The starting design is a nanobody that sits across helices, strands and loops of its target, a polyhydroxyalkanoic acid system family protein from Gammaproteobacteria. All structures and binding effects here are computed estimates, untested by experiment.

Target: MPSIDIRHAHKKPLKEAKEKVTDVAKEIAKKFDLTYGWEGNVLHFERSGVNGKIALAKNEVHVTAELGFLLSMLKPAVESEIRKRLDQHFGTA

Starting design: QVQLQESGGGLVQAGGSLRLSCAVSGIAVSDLNMYWYRQAPGKQRELVAIIFRSGYIFYADSAKGRFTISRDNTKNTVYLQMDNLKPEDTAVYYCNAQRGFDTYWGQGTQVTVSS

Backbone model:
């Protein structure tokens, strides 16, 4: 039951898309103090009370995340930041 | 070894102000995400404000415009300035710190706002 579910189209080669997803993850992680790492074409990010992933496919970036109850009010801010960074690195969909 | 101690709570009339402090020991406050939560009797604990390690600040809707979170790295302390207090703000206020998967809680300080 993810709190956040974002799909963002892209047309970049997979290697370039992976670099852009890493940049998105770095920026989100810096703002909200998350850790992240790749497993194949899925980047996992987490901290206490936050679990999520960025799944990279050839034409789409799919972000899902779950926020614990105590952080539920933060959901709109986290979602907005993810959309902003995806738009910055992949262009407005 | 990490400890959080809240202080500054008390009884205040509606419209008044209080400043809560959360003194941190055992770790530098600059390495932490710092949170204020509150819990009124019979209610779930709810987020009030965050100051992230990065300096980003978030306020719950109930706190916006009235409450200010701040951090003093030299005193290793986080503050919650609460202005224009309302009876609905009556609760135990908890300081909470997080780094990665480590989470620390204070014991709380009571704030009571009388009409």
């Amino acid at each position: 039951m993810p709190s956040i579910d974002i799909r963002h189209a892209h047309k970049k080669p997979l290697k370039e898309a992976k670099e852009k997803v890493t940049d998105v993850a770095k920026e989100i992680a810096k703002k909200f103090d998350l850790t992240y790492g790749w497993e194949g074409n899925v980047l996992h990010f987490e901290r206490s009370g936050v679990n999520g992933k960025i799944a990279l496919a050839k034409n789409e970036v799919h972000v899902t995340a779950e926020l614990g109850f105590l952080l539920s009010m933060l959901k709109p801010a986290v979602e907005s930041e993810i959309r902003k960074r995806l738009d910055q690195h992949f262009g407005t969909a | 070894q990490v400890q959080l101690q809240e202080s500054g709570g008390g009884l205040v009339q509606a419209g008044g102000s209080l400043r809560l402090s959360c003194a941190v020991s055992g770790i530098a406050v600059s390495d932490l995400n710092m949170y204020w939560y509150r819990q009124a009797p019979g209610k779930q604990r709810e987020l009030v404000a965050i100051i992230f390690r990065s300096g980003y600040i978030f306020y719950a809707d109930s706190a916006k415009g009235r409450f200010t979170i701040s951090r003093d790295n030299t005193k290793n302390t986080v503050y919650l300035q609460m202005d224009n207090l309302k009876p609905e703000d009556t609760a135990v206020y908890y300081c909470n710190a997080q780094r990665g998967f480590d989470t620390y809680w204070g014991q709380g300080t009571q704030v009571t706002v009388s009409s």

Numbering runs sequentially along each chain, without an antibody scheme. The binder's CDR1 reaches target Asp33 and Arg47, its CDR2 covers the helical residues Lys31, Phe32, Met73 and Leu74, and its CDR3 lies along Glu46 to Ser48. Framework residues meet the target's loop at Phe69 and Leu70. This design is the current lead until a mutant improves on it.

Is mutating binder Tyr35 to Ile a downgrade? Yes, a large predicted one. Tyrosine hydrogen-bonds to target Arg47 and rests against Leu71, while the mutant yields no reliable complex. Isoleucine has no polar group to offer arginine, which may be the problem.

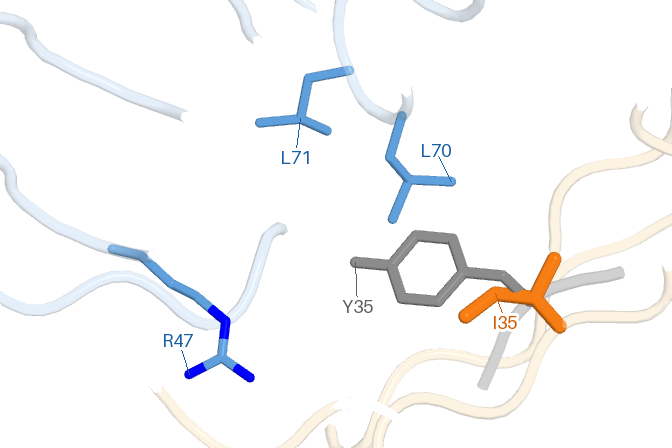
Tyr35 to Ile near target Arg47, Leu70 and Leu71, with the old side chain gray, the new one orange and target residues blue. Only one of the repeated predictions is pictured each time, with dashes for its possible hydrogen bonds; some don't hold up in repeat predictions, and the text doesn't count them.

How does binder Phe101 to Ile affect the bound state? It is predicted to destabilise it. The ring lies against target Glu46, Arg47 and Ser48, whereas isoleucine makes no lasting contact. A broad, flat side chain probably covers this stretch better than a short, branched one.

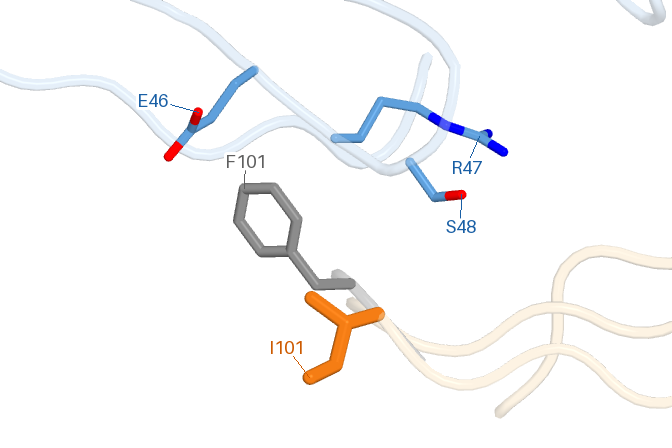
Phe101 to Ile near target Glu46, Arg47 and Ser48.

Does binder Tyr35 to Trp undermine the current lead? Yes, severely, in the prediction. The mutant cannot be placed on the target with confidence. Tryptophan is aromatic too, but bulkier, and lacks the hydroxyl that accepts a hydrogen bond from target Arg47, so a ring alone seems insufficient.

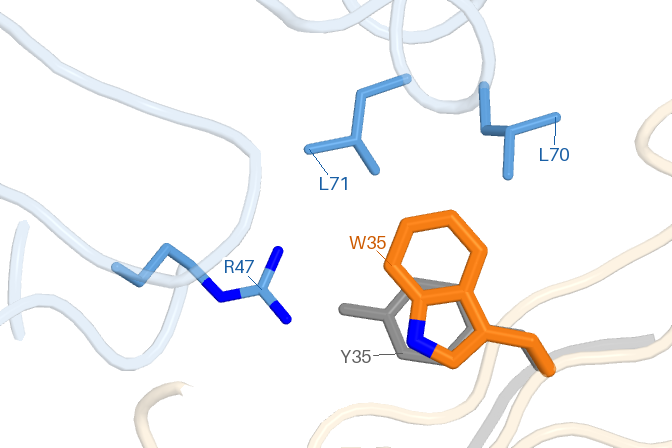
Tyr35 to Trp near target Arg47, Leu70 and Leu71.

Does binding survive binder Ser54 to Val intact? No, it is expected to weaken. Serine touches target Lys31 and hydrogen-bonds to its backbone. Valine touches both Lys30 and Lys31 but cannot make that bond, and the extra packing apparently does not compensate.

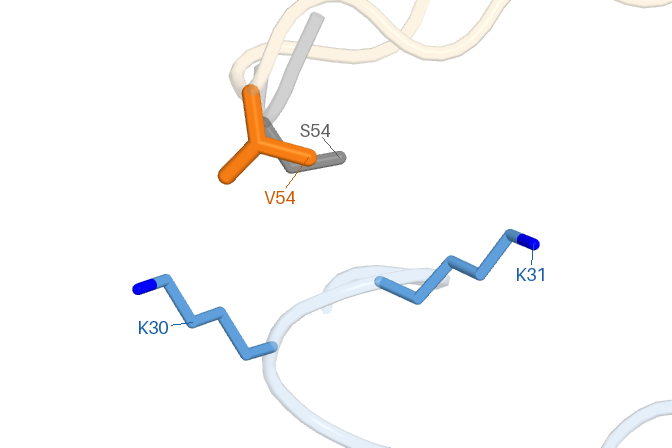
Ser54 to Val near target Lys30 and Lys31.

Imagine changing only binder Asn33 to Ser: how would affinity compare? Predicted affinity is higher, and this mutant becomes the current lead. Serine keeps the hydrogen bond to target Asp33 without asparagine's packing. Meanwhile, binder Tyr37 and Gly100 lose their hydrogen bonds to the backbones of target Leu70 and Ser48, so the contacts do not explain the gain.

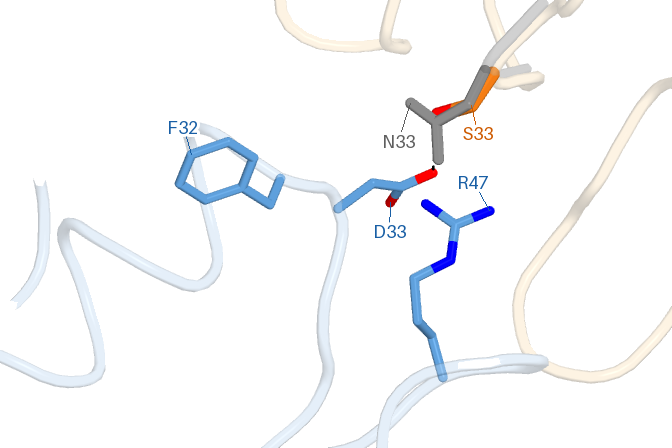
Asn33 to Ser near target Phe32, Asp33 and Arg47.

Would binder Gly100 to Tyr disrupt binding? No, modelled binding looks undisturbed, and the current lead stays. Glycine only grazes target Ser48. Tyrosine spreads over target Asp33, Leu34 and Thr35 and restores the backbone bond to Ser48, while binder Arg99 gains a salt bridge to Asp33. Added contact need not bring an advantage.

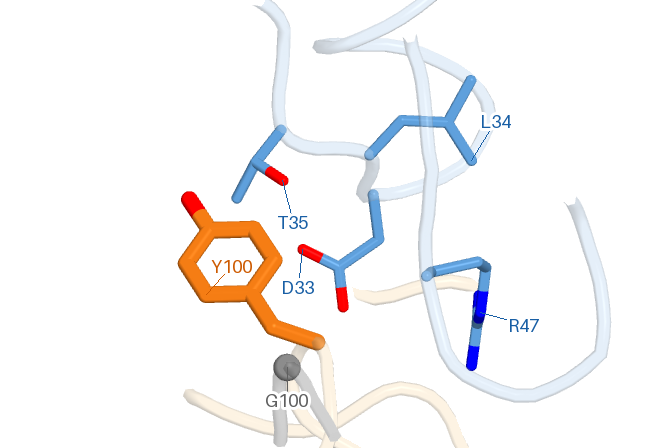
Gly100 to Tyr near target Asp33, Leu34, Thr35 and Arg47.

Should binder Tyr56 to His count as a downgrade? Yes, the predicted loss is large. Tyrosine leans on target Lys31 and Phe32, but histidine keeps only Lys31. Its smaller, more polar ring is probably a poor partner for the hydrophobic Phe32.

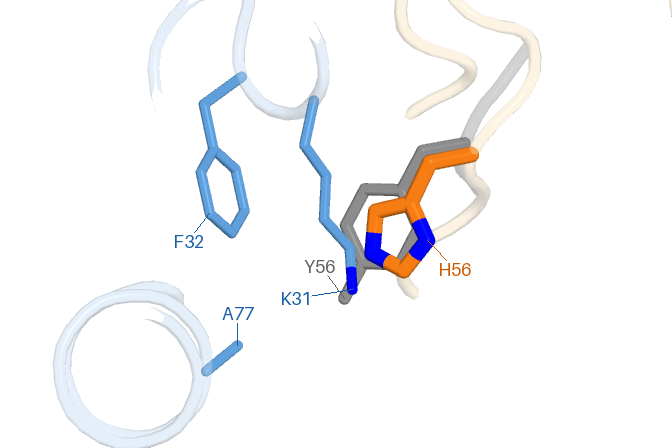
Tyr56 to His near target Lys31, Phe32 and Ala77.

What do the binder mutations Phe52 to Tyr, Tyr56 to Thr, Phe58 to Tyr and Gly100 to Glu together do to the bound state? They are predicted to destabilise it greatly, leaving no dependable arrangement. They add hydroxyls beside hydrophobic target Phe32, Met73 and Leu74, remove a ring from Lys31 and Phe32, and put negative charge near Asp33. Any of these could contribute.

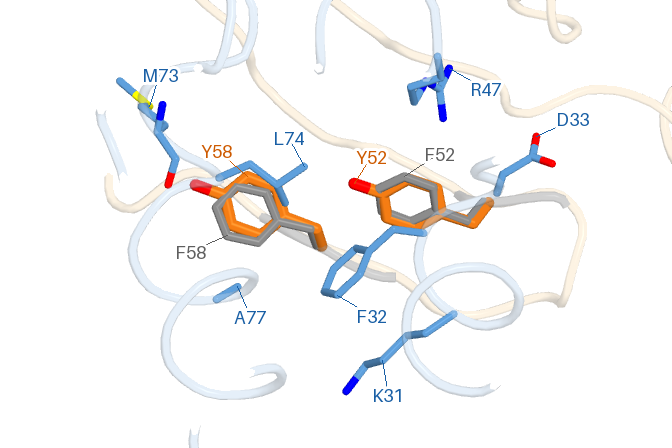
Phe52 to Tyr and Phe58 to Tyr, laid onto the earlier design's pose, near target Phe32, Met73 and Leu74.

Does binder Gln98 to Thr undermine what the current lead does well? No, it is predicted to build on it, and this mutant takes over. Threonine packs less against target Arg47 but still hydrogen-bonds to it. Binder Tyr37 and Gly100 regain their bonds to the target backbone, and binder Thr103 gains one to target Ser48. The shorter side chain may let its neighbours settle closer.

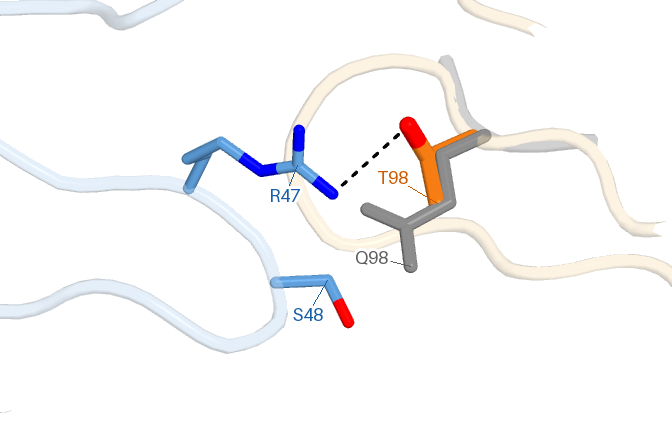
Gln98 to Thr near target Arg47 and Ser48.

Does binding come through binder Phe58 to Tyr intact? No, predicted binding weakens. Phenylalanine contacts target Met73, Leu74 and Ala77. Tyrosine hydrogen-bonds to the Met73 backbone but packs only against Leu74, and binder Arg45 picks up target Leu70. This helical patch seems to prefer a nonpolar partner.

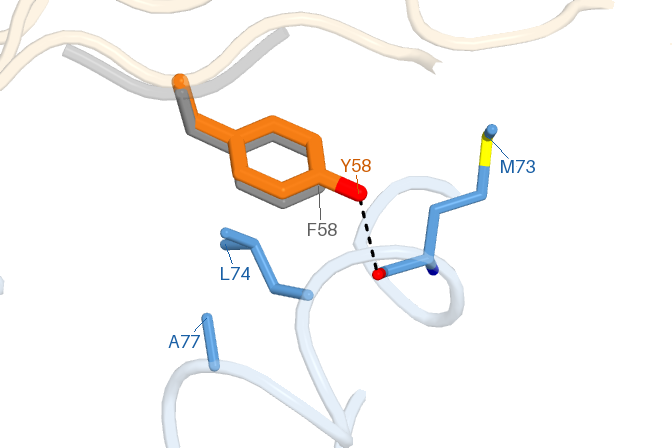
Phe58 to Tyr near target Met73, Leu74 and Ala77.

With Thr98 in place, how would affinity compare after binder Gly100 to Tyr? It is expected to be roughly unchanged, so the mutation is not kept. The backbone bond to target Ser48 persists, and the ring again covers Asp33 to Thr35. Binder Arg99 gains its salt bridge to target Asp33, but binder Arg53 stops packing there, perhaps offsetting the benefit.

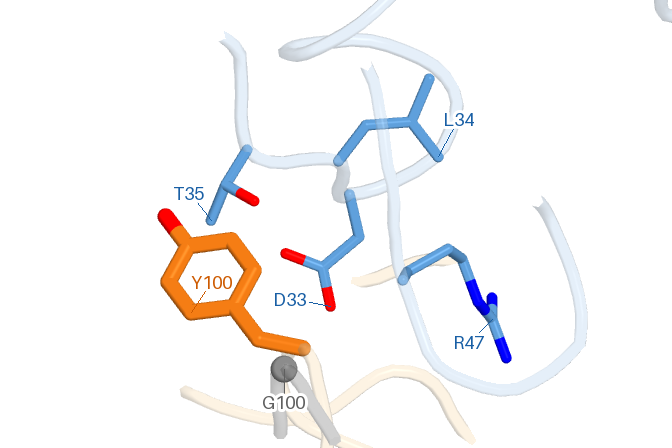
Gly100 to Tyr near target Asp33, Leu34, Thr35 and Arg47.

Would binder Ala28 to Thr disrupt binding? No, the prediction is essentially level, and the current lead stands. Neither residue at this CDR1 position makes sustained contact with the target, which likely explains the indifference.

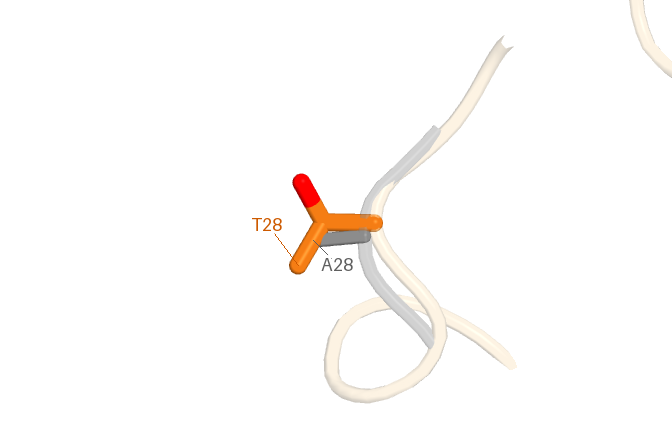
Ala28 to Thr, with no target residue close enough to draw.

Is combining binder Phe52 to Leu, Arg53 to His, Gly100 to Tyr and Phe101 to Glu a downgrade? Yes, a steep predicted one, with no trustworthy complex. The mutant gives up a ring against target Phe32 and Leu74, the arginine that pairs with target Asp33, and a ring against target Glu46 and Arg47. Tyr100 is tolerated alone, so suspicion falls on the other mutations, without singling one out.

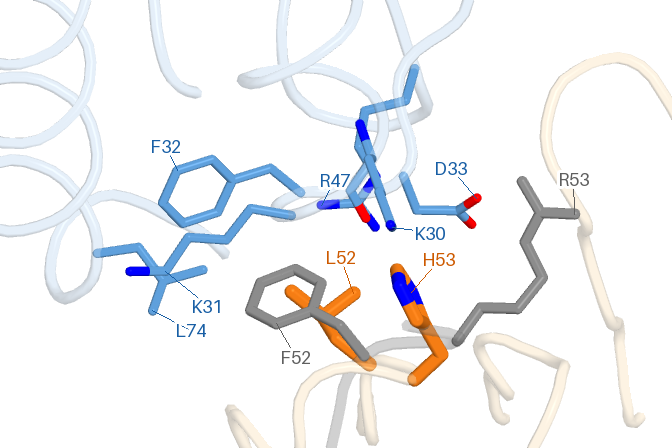
Phe52 to Leu and Arg53 to His near target Phe32, Asp33 and Leu74.

How would you characterise the joint impact of binder Ala28 to Thr, Tyr35 to Glu, Phe58 to Pro and Gly100 to Tyr? The modelled bound state is stabilised, and all four carry forward in the current lead. Glu35 replaces a hydrogen bond to target Arg47 with a salt bridge, giving up Leu71. Pro58 touches only target Leu74, Tyr100 covers target Asp33 to Thr35, and Thr28 stays clear.

Nearby, binder Leu47 reaches target Met73, binder Phe52 trades Leu74 for Asp33, and binder Arg53 makes a backbone hydrogen bond with Asp33. Binder Tyr37 and Thr98 lose their hydrogen bonds. Thr28 and Tyr100 are each neutral alone, making the new charge pair a plausible contributor, but neither Glu35 nor Pro58 is introduced separately.

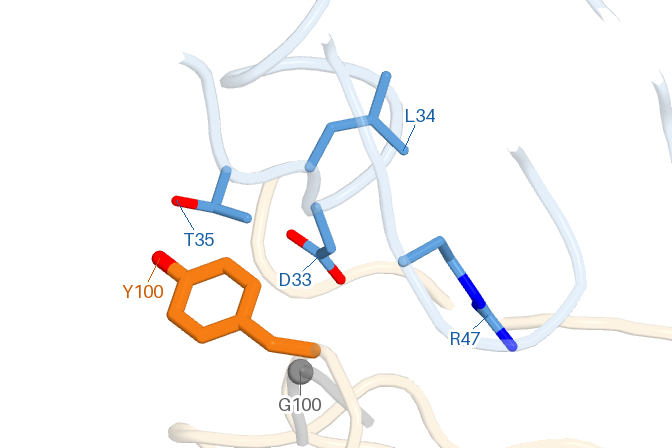
Gly100 to Tyr near target Asp33, Leu34, Thr35 and Arg47.

Do binder Glu35 to Tyr, Pro58 to Phe, Thr98 to Glu and Tyr100 to Gly together undermine the current lead? Yes, predicted binding falls sharply. Tyr35 returns to target Arg47 and Leu71, Phe58 covers Met73 and Leu74, and Gly100 loses contact. The new contacts of binder Leu47, Phe52 and Arg53 disappear. Glu98 forms a salt bridge to target Arg47 and a hydrogen bond to Ser48, so simply pairing a charge with that arginine is evidently not enough. The blame cannot be assigned to one mutation.

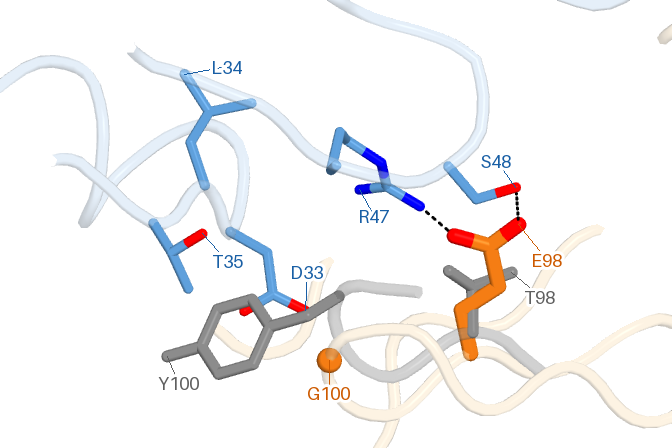
Tyr100 to Gly and Thr98 to Glu near target Asp33, Thr35, Arg47 and Ser48.

Does binding survive binder Pro58 to Ala intact? No, it is computed to weaken. Proline sits against target Leu74, while alanine merely brushes Met73 and Leu74. Binder Ser33 gains a hydrogen bond to target Arg47, but this apparently cannot replace proline's nonpolar surface or its backbone rigidity.

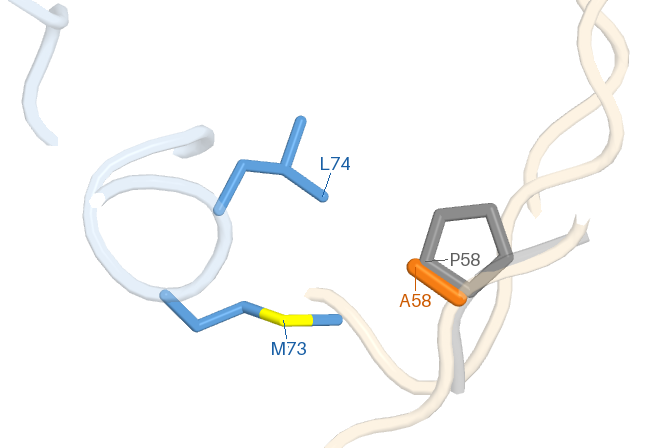
Pro58 to Ala near target Met73 and Leu74.

The best design overall carries Ala28 to Thr, Asn33 to Ser, Tyr35 to Glu, Phe58 to Pro, Gln98 to Thr and Gly100 to Tyr. It is predicted to bind far better than the starting design, with a confidently modelled interface.

Final design: QVQLQESGGGLVQAGGSLRLSCAVSGITVSDLSMEWYRQAPGKQRELVAIIFRSGYIPYADSAKGRFTISRDNTKNTVYLQMDNLKPEDTAVYYCNATRYFDTYWGQGTQVTVSS

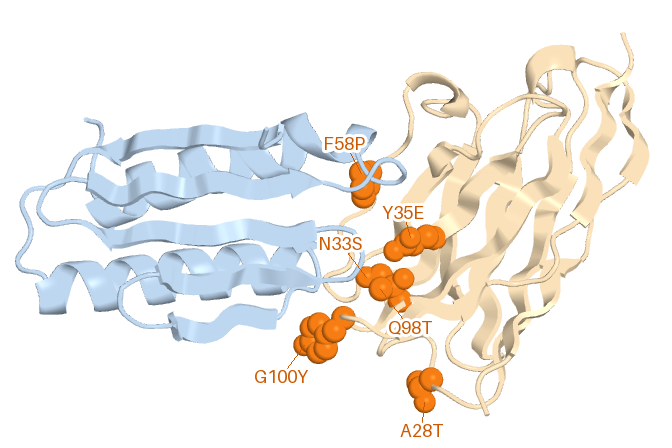
The final complex, with the target pale blue, the binder pale orange and side chains that differ from the start as orange spheres.

The predictions favor a binder that meets target Arg47 with a hydrogen-bond acceptor at position 35, tyrosine or, in the best combination, glutamate, supported by threonine at 98 and phenylalanine at 101. Target Asp33 suits binder Ser33, with Arg53 alongside. Target Lys31 and Phe32 call for binder Ser54's hydroxyl and Tyr56's ring, next to Phe52. Target Leu74 suits nonpolar phenylalanine or proline at binder position 58, while the framework covers target Phe69, Leu70 and Met73. Binder positions 28 and 100 tolerate the single changes tried.

The same predictions argue against isoleucine or tryptophan at binder position 35, valine at 54, histidine at 56, tyrosine or alanine at 58, and isoleucine at 101.